# A helical minibinder for an iron-molybdenum cofactor biosynthesis domain

A phenylalanine, set on a strand between a leucine and an isoleucine, marks this site on the dinitrogenase iron-molybdenum cofactor biosynthesis domain-containing protein from Mariniphaga sp. A 67-residue minibinder faces the site with its first and third helices.

Target sequence: MKKIAIPVIEGKLSQYFGQCSHYLIYEIEGDEIVKTELEIPVSYDLSEIPEWAAKQGITDIITYKIDQQIISKFINNKINLFIGVPFDTPQNLIDDYLNGRLISDEKIIKEITELVK

Starting binder: QSPIARGRRRQYLLIMRILAEKLGEEYEEMVEEVEEMVEEIEDDDEEEEVLMKYFQILMNAFIALNQ

Here is the predicted structure of the unmutated complex.
């Protein structure tokens, strides 16, 4: 079972993780969506979102840009990330996920994983 | 292997390769070994456990280097 969270603002993928009005959460069994939920985390502290996501049973986050420290927290909570995906509706993104077409953007990942110092 | 699992494998390996390039030869060799290992794993859940384990190792090493 997979549970995918997409940060949404104005009906589309948020451009920066944490700058969203809510998360759409898709619960997937096999190759089918069995449930869709809308969630607003209690805290606006981005550093707390990965633990909140783990408690929700989230297995994947689909996002555009995200801070590397937040990526680390997601991974340490065993949550996969798709990073730098196209700005699109949640429905189109989850369809791409289901069909194995969703892929992280190498250029965006290299940008956010540059050594800082 | 299902489309979901195939897409997740591809995504894991992409990010791991990028991190390893920044970390150096020891980690690049680690990712090559992981790539060979997952080609021999038939169970999607077992494959995911391996991929996530090494992803965590690479990400934690990268964060430590970047501090």
């Amino acid at each position: 079972m997979k549970k995918i969270a997409i940060p949404v603002i104005e009906g589309k993928l948020s451009q920066y993780f944490g700058q969203c009005s809510h998360y759409l959460i898709y619960e997937i069994e096999g190759d089918e969506i069995v449930k869709t939920e809308l969630e607003i985390p209690v805290s606006y502290d981005l550093s707390e979102i990965p633990e909140w996501a783990a408690k929700q049973g989230i297995t994947d986050i689909i996002t555009y840009k995200i801070d590397q420290q937040i990526i680390s927290k997601f991974i340490n909570n065993k949550i996969n990330l798709f990073i730098g995906v196209p700005f699109d509706t949640p429905q189109n993104l989850i369809d791409d996920y289901l069909n194995g077409r969703l892929i992280s953007d190498e250029k965006i990942i290299k940008e956010i994983t540059e050594l800082v110092k | 292997q299902s489309p979901i699992a195939r897409g997740r494998r591809r995504q894991y390996l992409l990010i791991m390769r990028i991190l390893a390039e920044k970390l150096g030869e020891e980690y690049e060799e680690m990712v090559e070994e992981v790539e060979e290992m997952v080609e021999e794993i038939e169970d999607d859940d077992e494959e995911e456990e391996v991929l996530m384990k090494y992803f965590q190792i690479l990400m934690n090493a990268f964060i430590a280097l970047n501090q």

All structures and binding changes here are computed, and none is measured in a laboratory. Each trial makes one mutation in the running best and is compared with it.

## Helix 1 across the site

What does L14F do where the binder meets the target's Ser104, Glu106 and Ile109?

Prediction: The mutation is expected to enhance affinity. Phenylalanine touches the same three residues as leucine, so its contacts leave the gain unexplained. Elsewhere, the binder's Tyr12 gains a hydrogen bond to the target's Asn80, while the binder's Arg8 loses a salt bridge. L14F enters the running best.

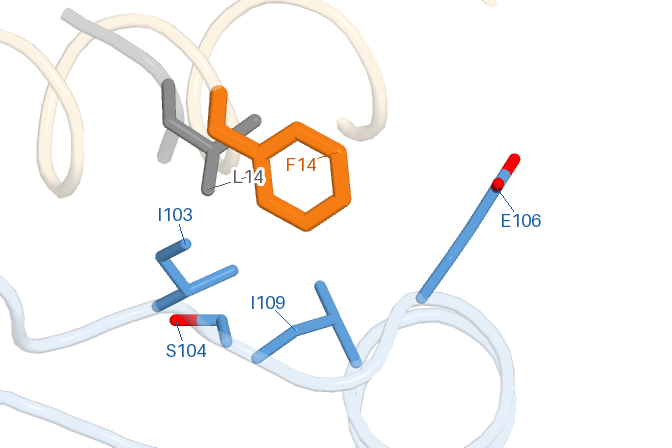
L14F beside the target's Ser104, Glu106 and Ile109, with the old side chain gray, the new one orange and target residues blue. These views use one predicted model apiece and draw its polar contacts as dashes; the text goes by what most predictions agree on, which may be fewer bonds.

What follows when G7A adds a methyl group to helix 1?

Prediction: Predicted affinity holds steady. Glycine only grazes the target's Phe82 and Gly100, whereas alanine rests against Gly100. The methyl appears to fit without adding much, and Gly7 stays.

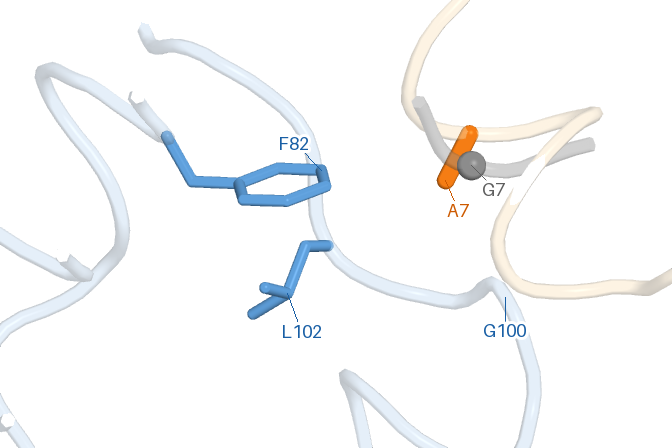
G7A near the target's Phe82, Gly100 and Leu102.

## Helix 3 and the helix behind it

How does Q56Y fare beside the target's Ile75 and Asn76?

Prediction: Predicted affinity falls sharply. The binder's glutamine lies against Ile75 and hydrogen-bonds to Asn76. Tyrosine touches both but lacks that bond, suggesting that extra bulk cannot replace a well-placed amide.

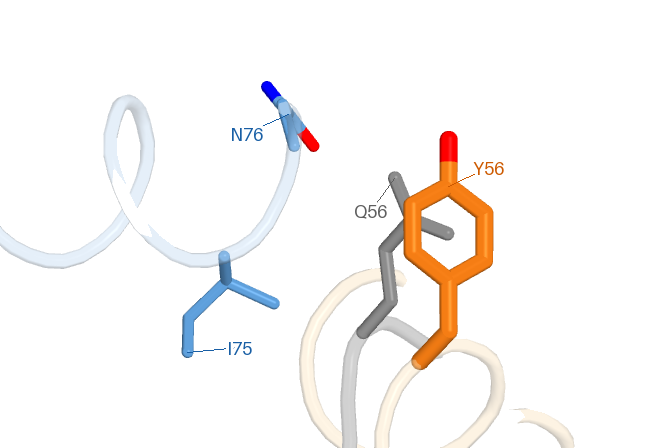
Q56Y with the target's Ile75 and Asn76.

What happens when F62L trades a ring for a branched chain near the end of helix 3?

Prediction: Predicted affinity rises. Leucine keeps all of phenylalanine's partners, the target's Gln68, Thr113 and Leu115, and the binder's Ile15 now reaches the target's Ile83. The smaller side chain may let the helices settle more comfortably. F62L joins L14F in the running best.

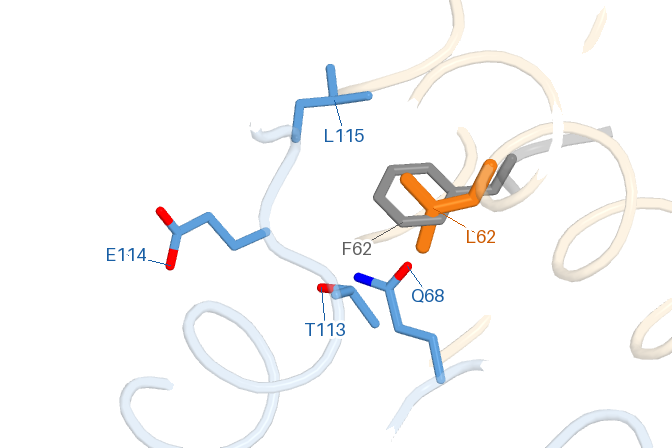
F62L among the target's Gln68, Thr113 and Leu115.

What about Q56M, which keeps roughly the length of the binder's glutamine?

Prediction: A large loss of affinity is expected. Methionine still leans on the target's Ile75 but makes no hydrogen bond to Asn76. Tyrosine loses the same bond, which strengthens the inference that it matters.

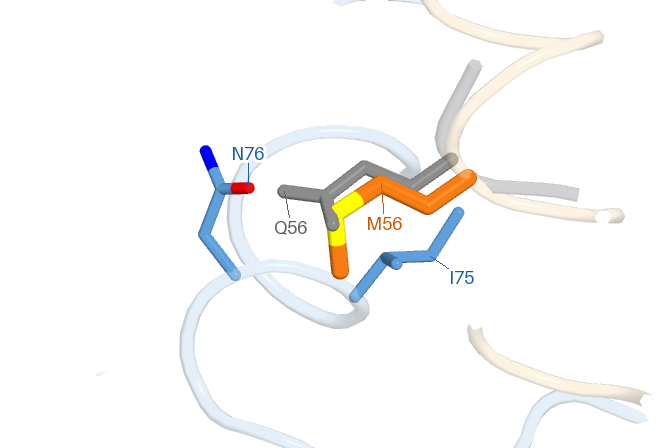
Q56M next to the target's Ile75 and Asn76.

What is the effect of Y27F, removing a hydroxyl from helix 2?

Prediction: The mutation is expected to reduce affinity greatly. Neither residue has a lasting contact with the target, so any cause is probably indirect. Helix 1 changes its contacts, including losing the bond from Tyr12 to the target's Asn80.

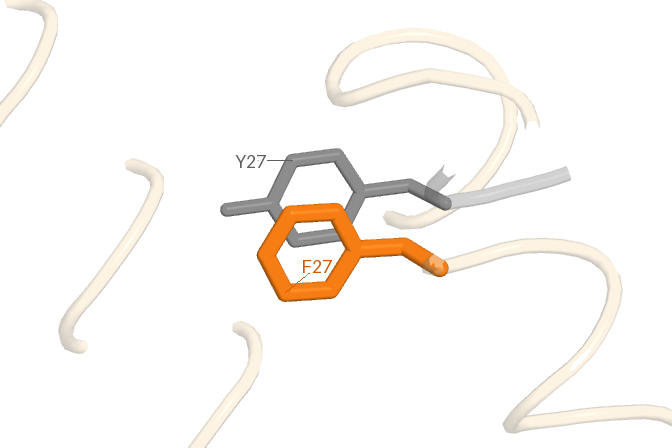
Y27F, with no target residue near enough to draw.

How does L65I, a swap between isomers, play out near the binder's tail?

Prediction: Predicted affinity drops steeply. Leucine sits against the target's Leu115, which isoleucine hardly reaches. Branching closer to the backbone changes the side chain's shape and suits a helix less well, and either could contribute.

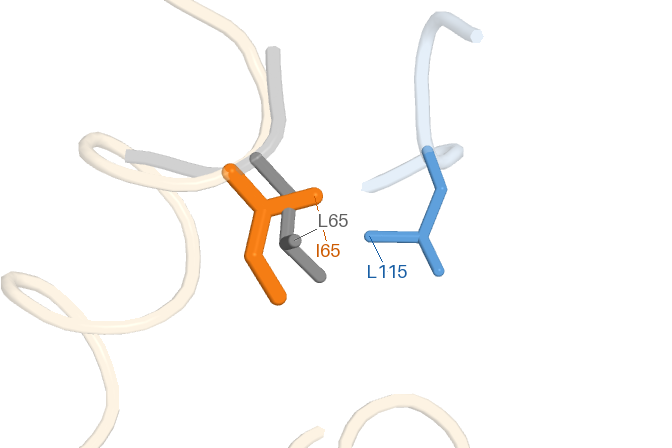
L65I opposite the target's Leu115.

## Helix 1 and the margins of the interface

What comes of I4F at the start of helix 1?

Prediction: Affinity is expected to fall a long way. Isoleucine nestles against the target's Tyr97 and Leu98, while phenylalanine keeps Tyr97 but exchanges Leu98 for Lys2. The binder's Pro3 also leaves the target's Asn99, so the ring may unseat this end of the helix.

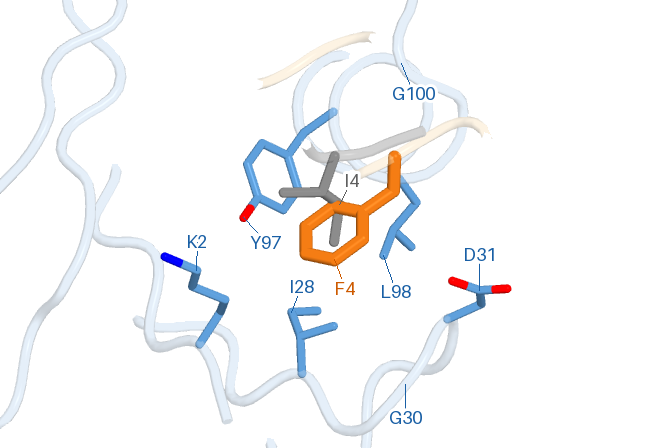
I4F near the target's Lys2, Tyr97 and Leu98.

What does I18V do by shortening a helix 1 side chain?

Prediction: It is expected to reduce affinity substantially. Isoleucine contacts the target's Ile109, and valine touches Glu106 and Lys110 as well. More partners need not mean a better fit: helix 1 loses hydrogen bonds to the target's Leu102 and Asn80, possibly because it shifts.

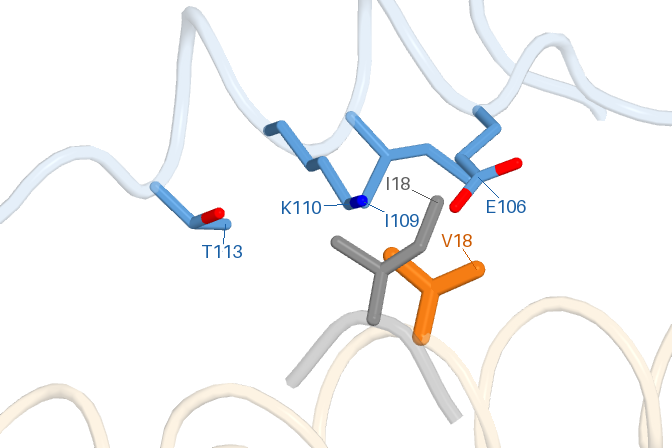
I18V facing the target's Glu106, Ile109 and Lys110.

How does G7A behave now that the binder carries Leu62?

Prediction: Again, predicted affinity is essentially unchanged. Alanine turns glycine's faint contact with the target's Gly100 into a steady one, apparently to little effect. The running best keeps glycine.

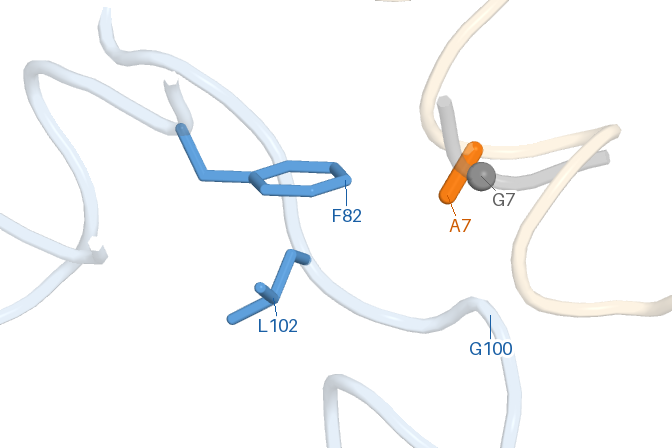
G7A alongside the target's Phe82, Gly100 and Leu102.

What results from N60Y on helix 3?

Prediction: Predicted affinity falls markedly. Asparagine just brushes the target's Ser72, and tyrosine only skims Ser72 and Asn76. These slight contacts do not explain the loss, although helix 1 also gives up bonds to the target's Leu102 and Thr113 backbones.

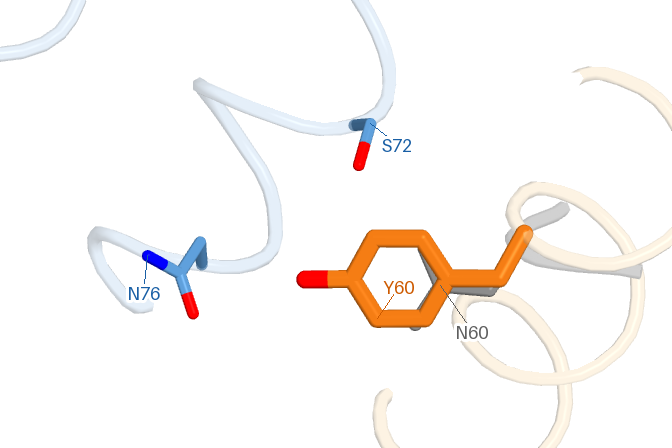
N60Y by the target's Ser72 and Asn76.

What about M37I in helix 2?

Prediction: No real change in affinity is expected. Neither side chain steadily touches the target, and both are hydrophobic, which may make them interchangeable here. Met37 is retained.

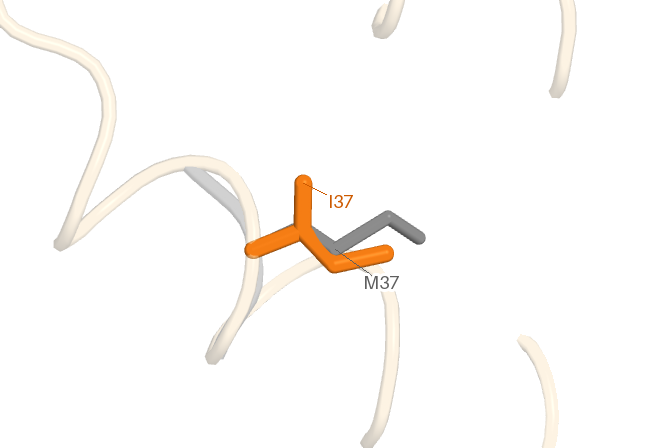
M37I, with no target residue within drawing range.

What happens when F14T puts a small polar residue in place of the binder's ring?

Prediction: Predicted affinity stays about level. Phenylalanine touches the target's Ser104 and Glu106, and threonine only Glu106, while the binder's Ile18 picks up the target's Glu106 and Lys110. The earlier gain from L14F therefore seems not to reflect a need for bulk. Phe14 remains.

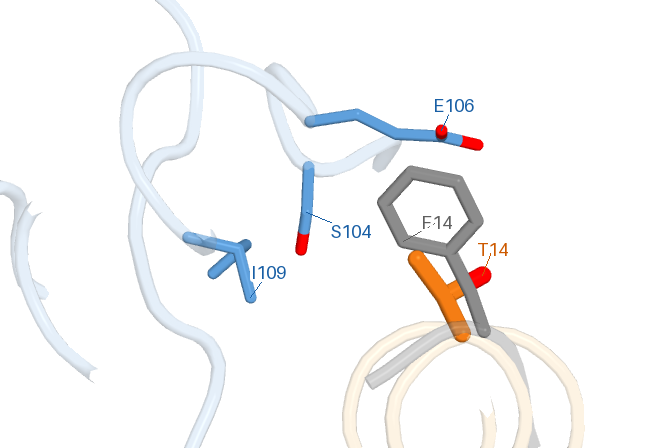
F14T with the target's Ser104, Glu106 and Ile109.

How does P3I fare at the tip of helix 1?

Prediction: A steep decline in affinity is expected. Both residues touch the target's Asn99, but helix 1 loses its hydrogen bonds to the target's Leu102 and Asn80. Proline often suits the first turn of a helix, and its rigidity may help position this one.

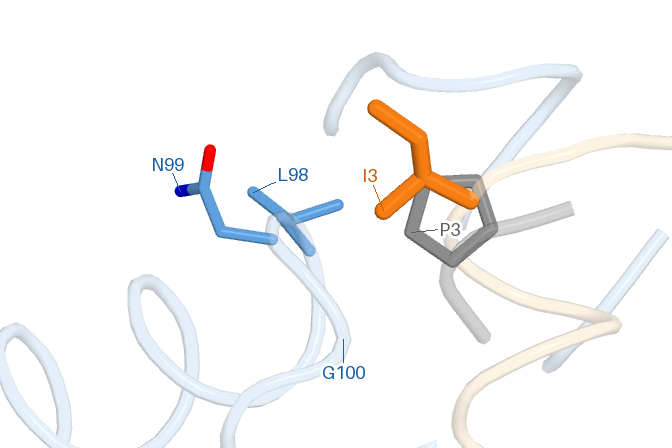
P3I against the target's Leu98, Asn99 and Gly100.

What does R6H do a turn further along?

Prediction: Predicted affinity drops heavily. Arginine makes only glancing contact with the target's Asn99, and histidine has no steady partner. So small a difference hardly explains the result, but the same two bonds disappear as with P3I.

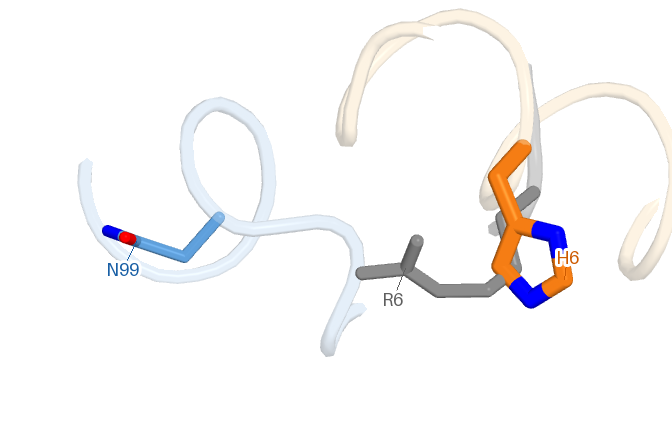
R6H near the target's Asn99.

## The Ile75 patch and the neighbouring strand and loop

What follows when M52E introduces a charge early in helix 3?

Prediction: The mutation is expected to reduce affinity sharply. Methionine lies on the target's Lys78 and Ile79, whereas glutamate makes only faint contacts with Ile75, Lys78 and Asn80. Despite the nearby lysine, this spot seems to prefer a nonpolar chain to a carboxylate.

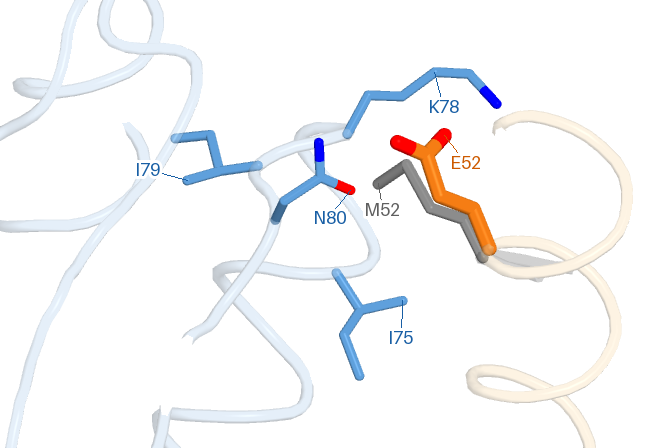
M52E among the target's Ile75, Lys78, Ile79 and Asn80.

How does F55V fare on the next turn of that helix?

Prediction: Predicted affinity falls considerably. Phenylalanine spans the target's Ile71 and Ile75, but valine reaches only Ile75. The shorter side chain probably leaves part of this hydrophobic patch uncovered.

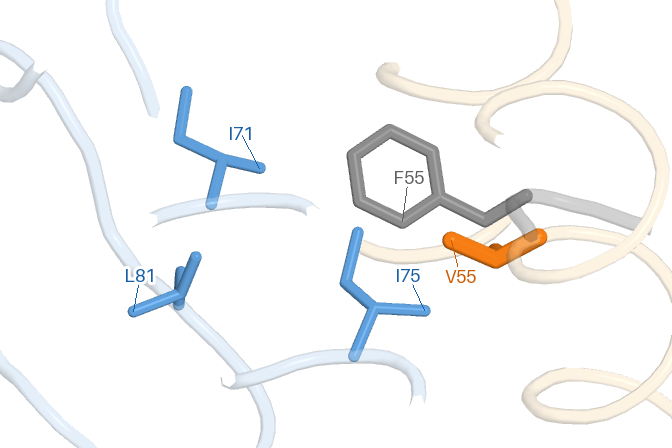
F55V with the target's Ile71, Ile75 and Leu81.

What is the effect of R10Q, where helix 1 passes a target loop?

Prediction: Affinity is expected to remain much the same. Arginine hydrogen-bonds to the backbone of the target's Gly100 and Leu102, while glutamine scarcely touches Gly100. These bonds appear dispensable, so losing the Leu102 bond in other trials may be a sign of movement more than a cause of harm. Arg10 is kept.

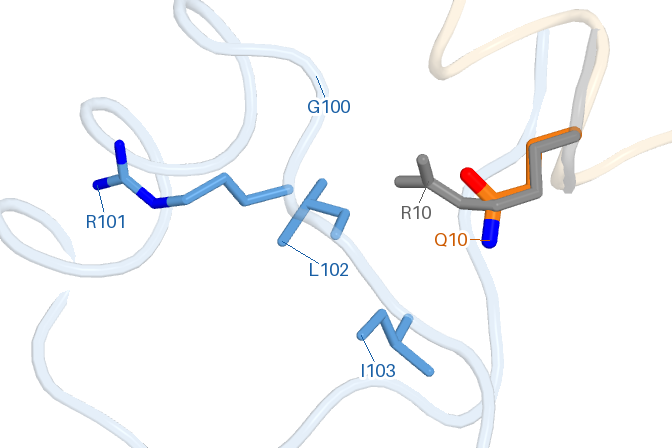
R10Q beside the target's loop from Gly100 to Ile103.

What does I15Y do in the middle of helix 1?

Prediction: Predicted affinity sinks far below that of the running best. Tyrosine keeps isoleucine's contacts with the target's Ile83 and Ile109 and adds hydrogen bonds to the Leu81 and Ile83 backbones. Yet the binder's Lys22 loses its bond to the target's Thr113 backbone, hinting that the ring displaces the helix.

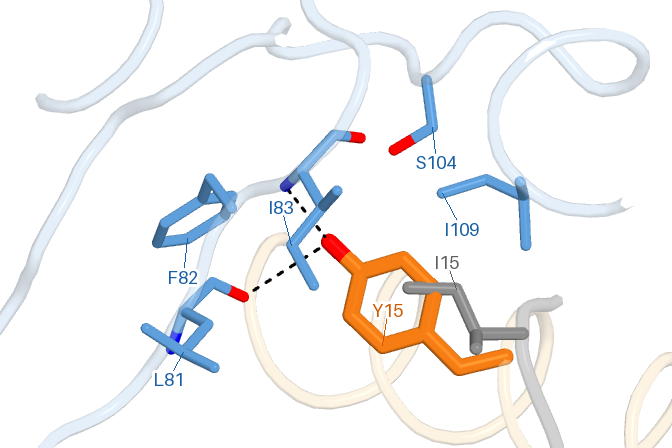
I15Y near the target's Leu81, Ile83 and Ile109.

## What the target wants from a binder

The best design overall carries L14F and F62L. Its predicted affinity is far above that of the starting binder, and its interface is modelled with confidence.

Final binder: QSPIARGRRRQYLFIMRILAEKLGEEYEEMVEEVEEMVEEIEDDDEEEEVLMKYFQILMNALIALNQ

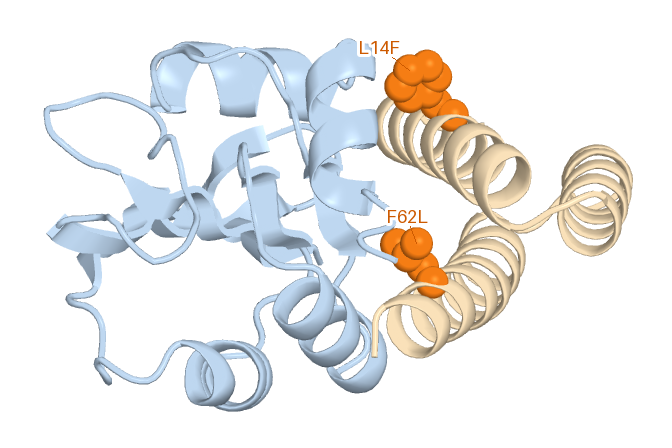
The final complex, with the target pale blue, the binder pale orange and the side chains that differ from the start as orange spheres.

On helix 3, the predictions favor nonpolar side chains of particular shapes: Met52 on the target's Lys78 and Ile79, Phe55 across its Ile71 and Ile75, and Leu62 and Leu65 against its Leu115. Among them, the binder's Gln56 supplies an amide for the target's Asn76.

On helix 1, they favor Pro3 at the tip and isoleucines at positions 4, 15 and 18, which meet the target's Tyr97 and Leu98, Ile83 and Ile109. Binder position 14 does better with phenylalanine than leucine but also accepts threonine, and positions 7, 10 and 37 tolerate the substitutions tried.

The predictions argue against aromatic rings at binder positions 4, 15, 56 and 60, valine at 18 or 55, isoleucine at 3 or 65, and a negative charge at 52. They also favor keeping the binder's Arg6 and Tyr27, although these have little or no contact with the target.